The target was a Cupin type-2 domain-containing protein from bacteria.

Target sequence: MLWRRAGHSDDHRPRGRVKTFEAFRNLRPILLAEGLTARAVNGERITMALVDLEPHSKSPDHHHENEQLGFVVNGSIEFRVGTDTRVLHAGDSYVIPSHVPHQATAGAEGATVVDIFAPVRADWEKLERSDPAPGRWP

Starting antibody Fv, numbered sequentially along each chain: VH: EVQLVESGGGLVQPGGSLKLSCAASGFTLSDYDMNWVRQAPGKGLEWVARIRNKSQGSDTYYADSVKDRFTISRDDSKNTAYLQMNNLKTEDTAVYYCARLDVNRGFPFDYWGQGTLVTVSS VL: QTVVTQEPSLTVSPGGTVTLTCGSSTGAITDLGQVNWVQQKPGQAPRGLIGSISTRVSGTPARFSGSLLGGKAALTLSGVQPEDEAEYYCLLWVAKNYVFGGGTKLTVL

Predicted structure:
């Protein structure tokens, strides 16, 4: 049997794991959809992402098993969650229950949001990434 | 009624140029992205170029196979999109379709023209 | 370079159910994937069926549905009709390009 103590390490944490402390500017943006990029930090059970939306960009209408909470950091978003639609500005928050369809449209200045998902967005681990670059915020 | 009508196809020698037009009716072109898609005889579909709607700055994107030779443009006052094709090669021979991309309703390629044939042959 | 893979051909009986798949060489397609399905019948221009994985274009019959299936986009036809015999293309927006799959020829026998 090839097994020995030396070099053994079972790491059960999801891919995309970063150090305990990390600056979002050092992360490679994930290309989520046209006009939408995310810089994501994965914990064991939770993904936290800083999502930049280009001016007037629209997410696809979509749903996922992850519960999603978030808030607007900068700019504005017209956000539909289920049948509710609101225009959100910096400091406004939202809750998207598991499997609830939602769609976002950024305002004329674009937007930056923080999104929090549970469980982790494991499906993001193999997505295309670009080189680090300044985001829309900070 | 939404319609897209391509024109400007024809026979051209290698190294030549053509300009295709896509005349739109039944909708306001500036609100939509426009694409060119081509199909060589007996082959599948190949995306060529995209121009974003006015609010997205009319940004342009190109397939690698046509980059630096083809230019997509729009004239929203004439409700018309264009494809300028320079330095044409025999492998550019295809039917060229224009197609509307509705960014306001899930990004479908919802309306297509009937196509215009471009033949590049010596 | 991104490759989009589809079954080259599939056969289904009238009234049957068939699922076409669309996979990307760059990895699993997510719920935010910009995936289109396009139908083309012999001698005709293409026709858009579905955008954003599952959103039907106006006029797309309800028997066509789009979904995610195991990291691939899927087009399911339930209650297939003879007129559904066609070639079906998926396409993805990846790395500032739309990339078509090779197409699936659906035969209805």
């Amino acid at each position: 049997m090839l097994w020995r103590r030396a070099g053994h390490s079972d790491d059960h944490r999801p891919r995309g794991r970063v150090k305990t402390f990390e600056a979002f500017r050092n992360l490679r943006p994930i290309l989520l959809a046209e006009g939408l990029t995310a810089r994501a930090v994965n914990g064991e059970r939770i993904t936290m992402a800083l999502v930049d939306l280009e001016p007037h960009s629209k997410s696809p209408d979509h749903h996922h098993e992850n519960e999603q909470l978030g808030f607007v950091v900068n700019g504005s978003i017209e956000f539909r969650v289920g049948t509710d639609t609101r225009v959100l500005h910096a400091g406004d928050s939202y809750v998207i229950p598991s499997h609830v369809p939602h769609q976002a449209t950024a305002g004329a200045e674009g937007a930056t949001v923080v999104d929090i998902f549970a469980p982790v967005r494991a499906d993001w681990e193999k997505l295309e990434r670009s080189d680090p670059a300044p985001g829309r915020w900070p | 009624e939404v319609q897209l009508v391509e024109s400007g196809g024809g026979l051209v020698q290698p190294g030549g140029s053509l300009k295709l037009s896509c005349a739109a009716s039944g909708f306001t072109l500036s609100d939509y992205d426009m694409n060119w898609v081509r199909q060589a005889p007996g082959k599948g579909l190949e995306w060529v170029a995209r121009i974003r709607n006015k609010s997205q700055g009319s940004d342009t994107y190109y397939a690698d196979s046509v980059k630096d030779r083809f230019t997509i443009s729009r004239d929203d006052s004439k409700n018309t999109a264009y494809l300028q094709m320079n330095n044409l090669k025999t492998e550019d021979t295809a039917v060229y379709y224009c197609a509307r991309l509705d960014v306001n309703r899930g990004f479908p390629f919802d309306y297509w023209g009937q196509g215009t044939l471009v033949t590049v042959s010596s | 370079q991104t490759v989009v893979t589809q079954e080259p051909s599939l056969t289904v009986s009238p009234g049957g159910t068939v699922t076409l798949t669309c996979g990307s060489s760059t990895g699993a397609i997510t719920d935010l994937g910009q995936v289109n399905w396009v139908q083309q019948k012999p001698g005709q221009a293409p026709r858009g069926l579905i955008g954003s994985i599952s959103t039907r274009v106006s006029g797309t019959p309800a028997r066509f549905s789009g979904s995610l299936l195991g990291g691939k986009a899927a087009l399911t036809l339930s209650g297939v009709q003879p007129e559904d015999e066609a070639e079906y293309y998926c396409l993805l927006w990846v790395a500032k390009n739309y990339v078509f799959g090779g197409g699936t020829k659906l035969t209805v026998l």

All structures and binding outcomes were computed predictions, not laboratory measurements.

## Round 1: CDR-H2 and CDR-L1

Heavy-chain Q56F/light-chain A28V gave a firmer predicted hold than the starting design. Glutamine had hydrogen-bonded to the target backbone at P55 and H56. Phenylalanine gave up those bonds but lay against target S57 as well as H56. Valine met target D123, whereas alanine had only grazed L127. Added packing may have helped at either site, and the pair became the parent sequence.

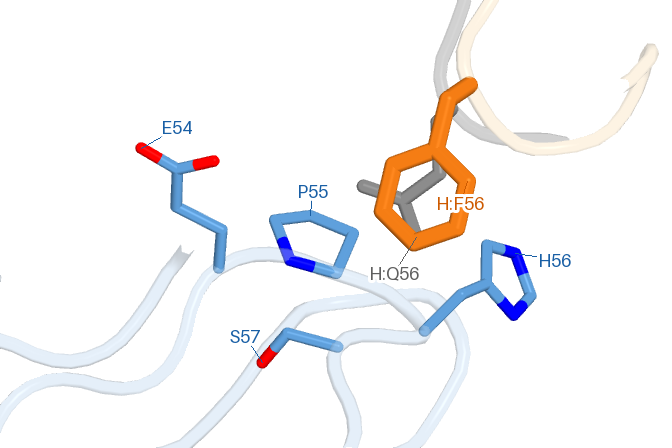
Heavy-chain Q56F is shown with the old side chain gray, the new one orange, and target E54, P55, H56 and S57 blue. In every panel, a dashed line is a polar contact in that particular model; some don't hold up in repeat predictions, and the text doesn't count them.

## Round 2: CDR-L1 and CDR-L2

After light-chain T26L/S52P, modelled binding fell below that of the parent sequence. Position 26 skimmed target K126 either way. Proline rested on target P60, which serine had only brushed, but heavy-chain F107 lost P60 and light-chain V28 lost target D123. The rigid proline may have unsettled nearby loops, though it was not tested alone. Neither change was kept.

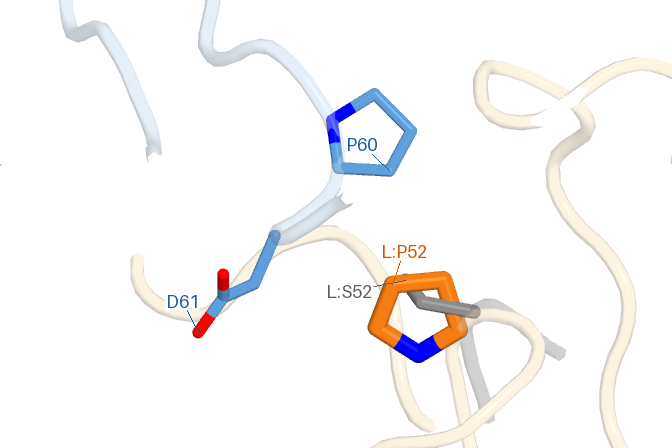
Light-chain S52P is shown beside target P60 and D61.

## Round 3: CDR-H2

Heavy-chain S55I ranked above the parent sequence for predicted binding. Serine had scarcely reached target H56, whereas isoleucine packed against it. The larger, nonpolar side chain probably covered the histidine ring better, and it was carried forward.

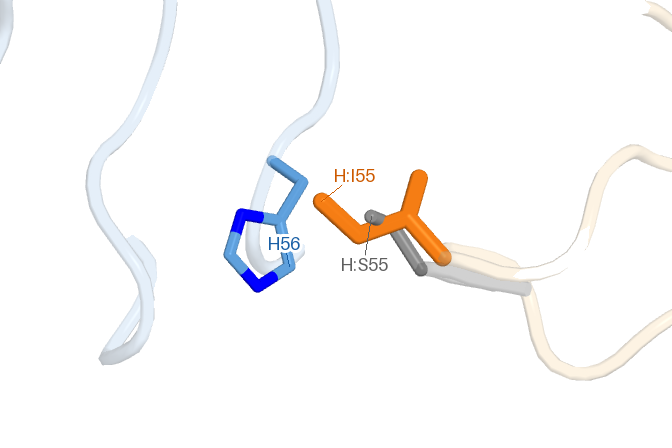
Heavy-chain S55I is shown beside target H56.

## Round 4: CDR-H2 and CDR-L1

For heavy-chain R50F/light-chain Q34K, the prediction was much weaker binding. Arginine had formed a salt bridge with target E34, and glutamine had hydrogen-bonded to that residue's backbone. The variant could not be placed reliably and was dropped. Replacing two partners of one glutamate plausibly removed an anchor.

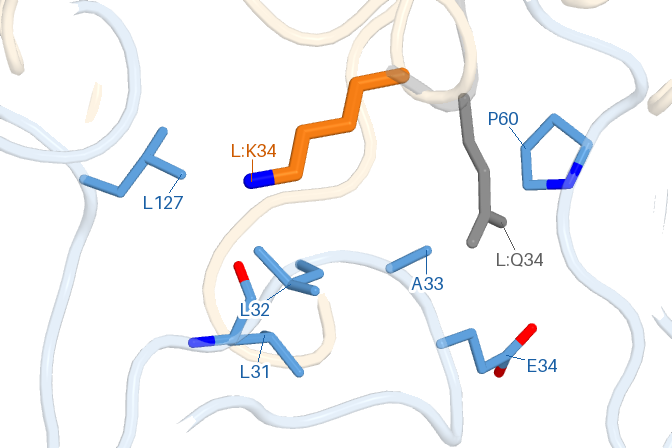
Light-chain Q34K is overlaid on the earlier pose near target L32, A33 and E34.

## Round 5: CDR-L1

Carrying light-chain G27D/G33A, the binder was expected to attach far less firmly. The glycines had made only glancing contact, with target K126 and P60 respectively, and the variant's position was uncertain, so contacts did not explain the loss. The loop may have needed glycine's small size or backbone freedom. The parent sequence stood.

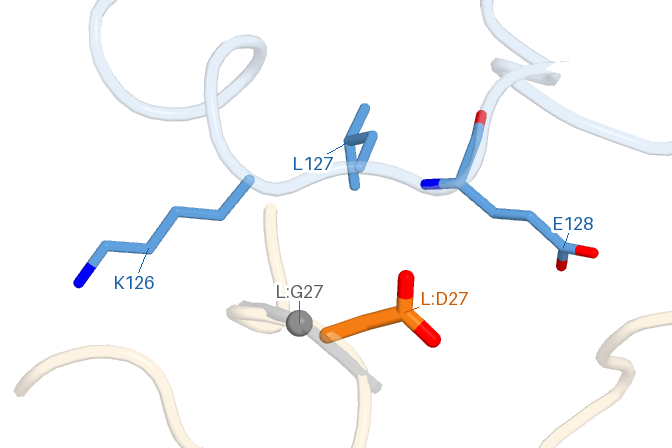
Light-chain G27D is overlaid on the earlier pose near target K126, L127 and E128.

## Round 6: CDR-H2 and CDR-L1

Heavy-chain R52A/light-chain G33A had a far looser predicted hold than the parent sequence and was discarded. No dependable complex emerged, but alanine could not have replaced the arginine's salt bridge to target E34. Because G33A, beside target P60, also featured in round 5, either change could have been responsible.

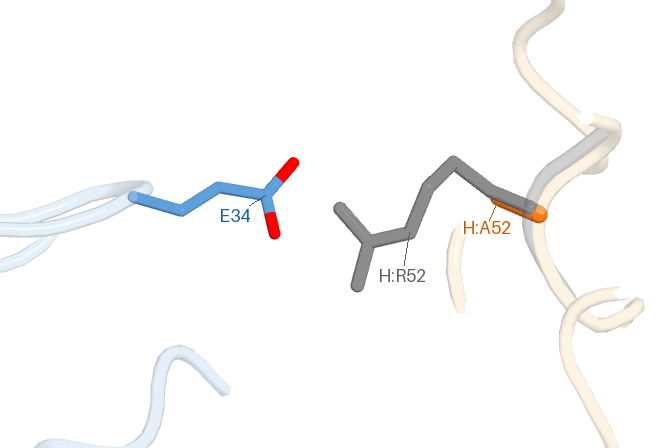
Heavy-chain R52A is overlaid on the earlier pose near target E34.

## Round 7: CDR-L1

With light-chain L32W, computed binding dropped sharply. The leucine had nestled against the target's own L32 and H62, while the tryptophan variant had no trustworthy placement. The indole ring was probably too bulky for this site, and leucine stayed.

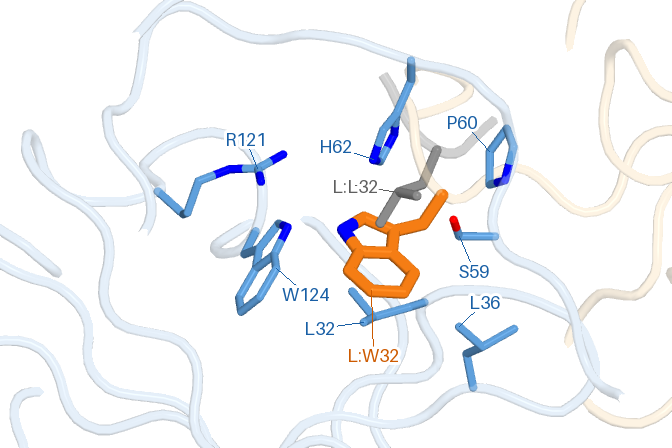
Light-chain L32W is shown among target L32, P60, H62 and W124.

## Round 8: CDR-H3

Heavy-chain N104V/F107H ranked far below the parent sequence for predicted binding and was set aside. Asparagine had lain against target K58, and phenylalanine against P60. The new contacts could not be assigned reliably. Branching at 104 or a more polar ring at 107 may have spoiled the fit.

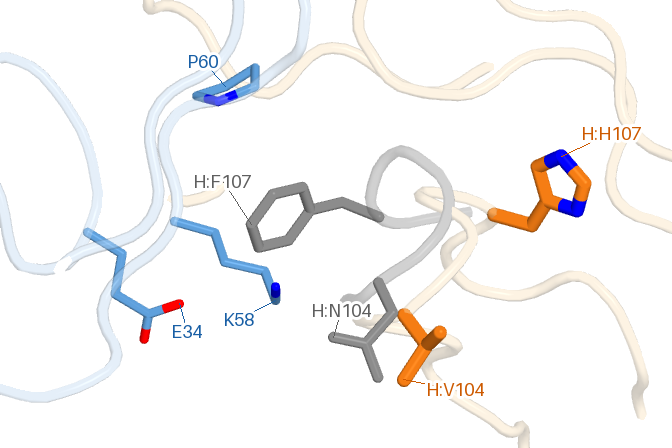
Heavy-chain N104V/F107H is overlaid on the earlier pose near target E34, K58 and P60.

## Round 9: CDR-H2 and CDR-H3

For heavy-chain F56K/P108S, the prediction was improved binding. Lysine lost phenylalanine's contact with target S57 but kept H56, adding a salt bridge to E54 and a hydrogen bond to the P55 backbone. Position 108 made no lasting target contact before or after. Nearby, however, heavy-chain V103 and F107 gained packing on target K58, and N104 hydrogen-bonded to it, while light-chain V28 lost target D123. Removing proline may have let CDR-H3 settle around K58, although the two effects were not separated. Both changes entered the parent sequence.

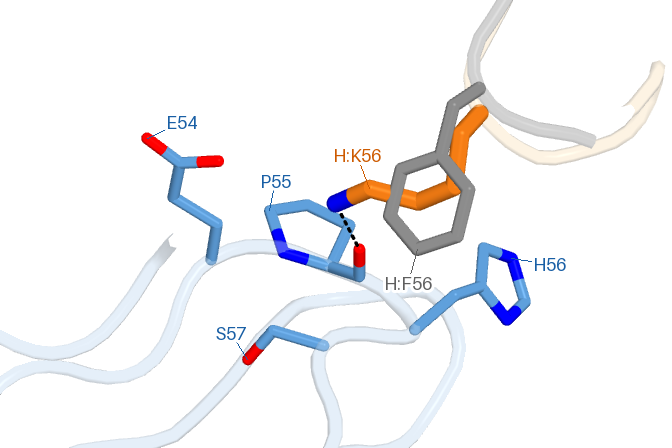
Heavy-chain F56K is shown beside target E54, P55, H56 and S57.

## Round 10: CDR-H3 and CDR-L2

Carrying heavy-chain N104E/light-chain S52R, the binder was expected to attach much less firmly. Glutamate exchanged a hydrogen bond to target K58 for a salt bridge, and arginine pressed on target P60. Meanwhile, heavy-chain V103 and F107 lost K58, F107 also lost P60, and heavy-chain D33 approached the like-charged target E34. These costs apparently outweighed the added ion pairing, and neither change was retained.

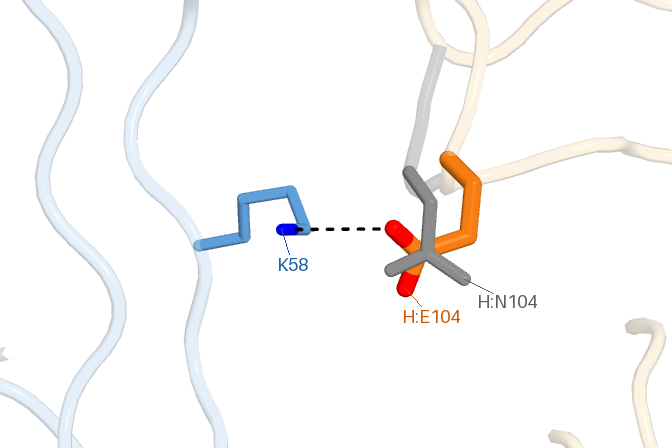
Heavy-chain N104E is shown beside target K58.

## Round 11: CDR-H3

Heavy-chain N104S left the predicted hold about as firm as that of the parent sequence. Serine still touched target K58 without asparagine's hydrogen bond, and light-chain W93 lost its contact with target E34. The hydrogen bond therefore seemed dispensable, though asparagine remained.

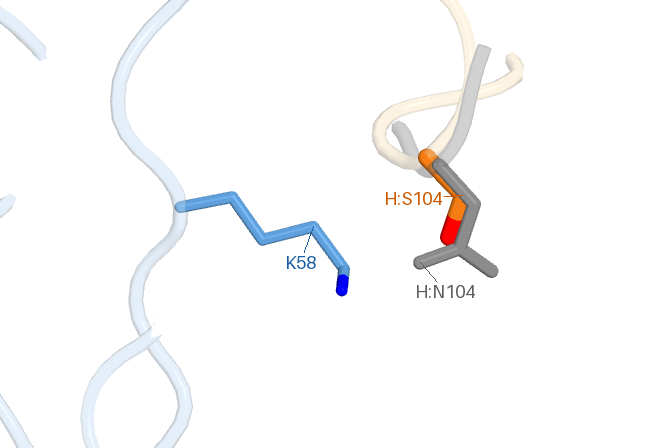
Heavy-chain N104S is shown beside target K58.

## Round 12: CDR-L1

After light-chain D31T, modelled binding fell steeply. Aspartate had lain against target H62 and H64 and formed a salt bridge with R121, despite the nearby negative D123. Threonine hydrogen-bonded to H62 and touched H63 but, being neutral, could not keep the bridge. That charge pair was probably important, and aspartate was retained.

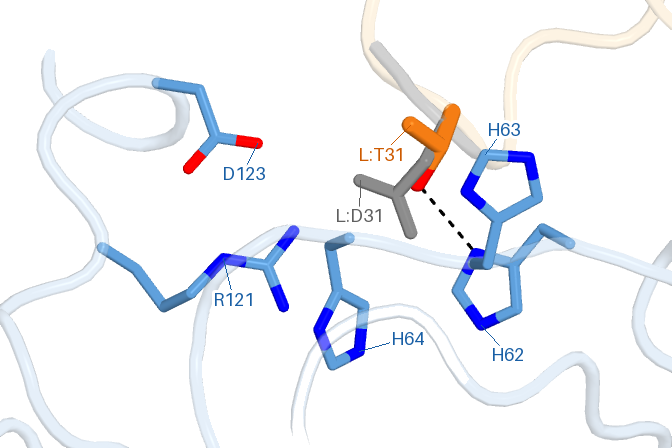
Light-chain D31T is shown among target H62, H63, H64, R121 and D123.

## Round 13: CDR-H2

Heavy-chain K56L ranked about level with the parent sequence for predicted binding. Leucine preserved the packing on target H56 while losing the polar links to E54 and P55. Covering the histidine apparently sufficed, a reason not to credit round 9 to the salt bridge alone. Lysine stayed.

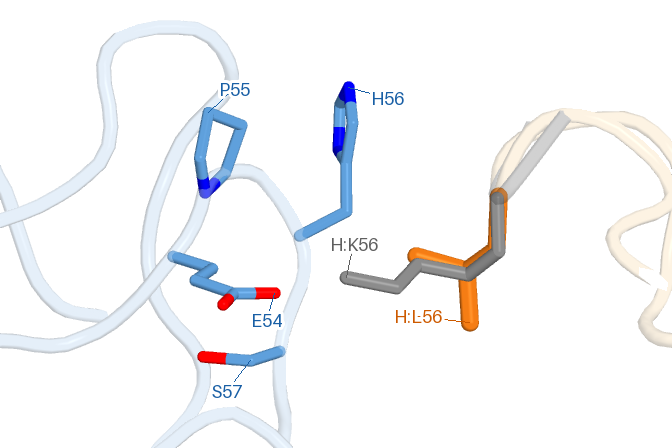
Heavy-chain K56L is shown beside target E54, P55, H56 and S57.

## Round 14: CDR-L2

For light-chain S52F, the prediction was greatly weakened binding, and the parent sequence stood. Serine had brushed target P60 and D61, whereas phenylalanine sat against P60. Heavy-chain F107 lost that contact, and both it and V103 lost target K58. Proline, arginine and phenylalanine at light-chain 52 had thus each met P60 as F107 left it, suggesting competition for one surface.

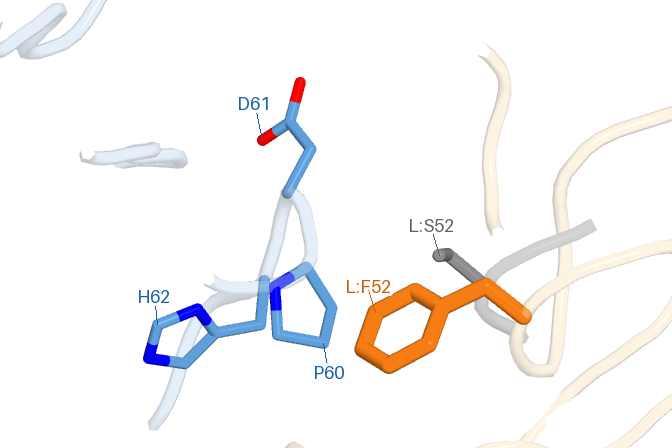
Light-chain S52F is shown beside target P60, D61 and H62.

## What the target wants

The best design came from round 9 and ranked far above the start for predicted binding. It carried heavy-chain S55I/Q56K/P108S and light-chain A28V.

Final sequence: VH: EVQLVESGGGLVQPGGSLKLSCAASGFTLSDYDMNWVRQAPGKGLEWVARIRNKIKGSDTYYADSVKDRFTISRDDSKNTAYLQMNNLKTEDTAVYYCARLDVNRGFSFDYWGQGTLVTVSS VL: QTVVTQEPSLTVSPGGTVTLTCGSSTGVITDLGQVNWVQQKPGQAPRGLIGSISTRVSGTPARFSGSLLGGKAALTLSGVQPEDEAEYYCLLWVAKNYVFGGGTKLTVL

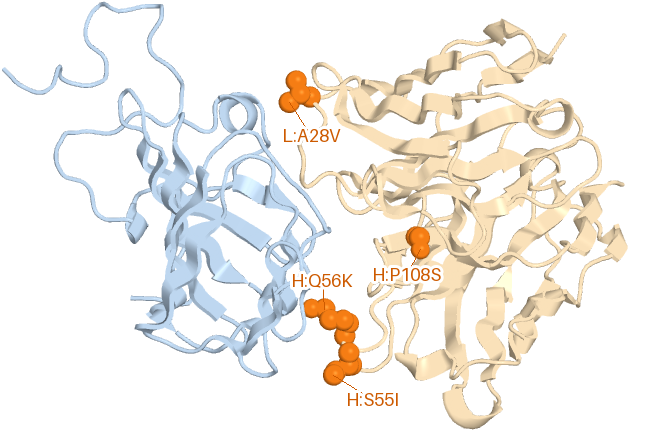
The final complex is shown with the target pale blue, the binder pale orange, and side chains differing from the start as orange spheres.

The predictions favored keeping two charged anchors: heavy-chain R50 and R52, with light-chain Q34, around target E34, and light-chain D31 opposite target R121. They also favored covering target H56 with a nonpolar side chain at heavy-chain 55 and either lysine or leucine at 56. Target K58 and P60 were best served by hydrophobic heavy-chain V103 and F107, with a small, neutral, polar residue at 104, and target L32 and H62 by leucine at light-chain 32.

The predictions argued against extra bulk at light-chain 32 or 52 and, less certainly, against replacing the light-chain glycines at 27 and 33. New contacts, even salt bridges, were disfavored when CDR-H3 lost its packing on the target in exchange.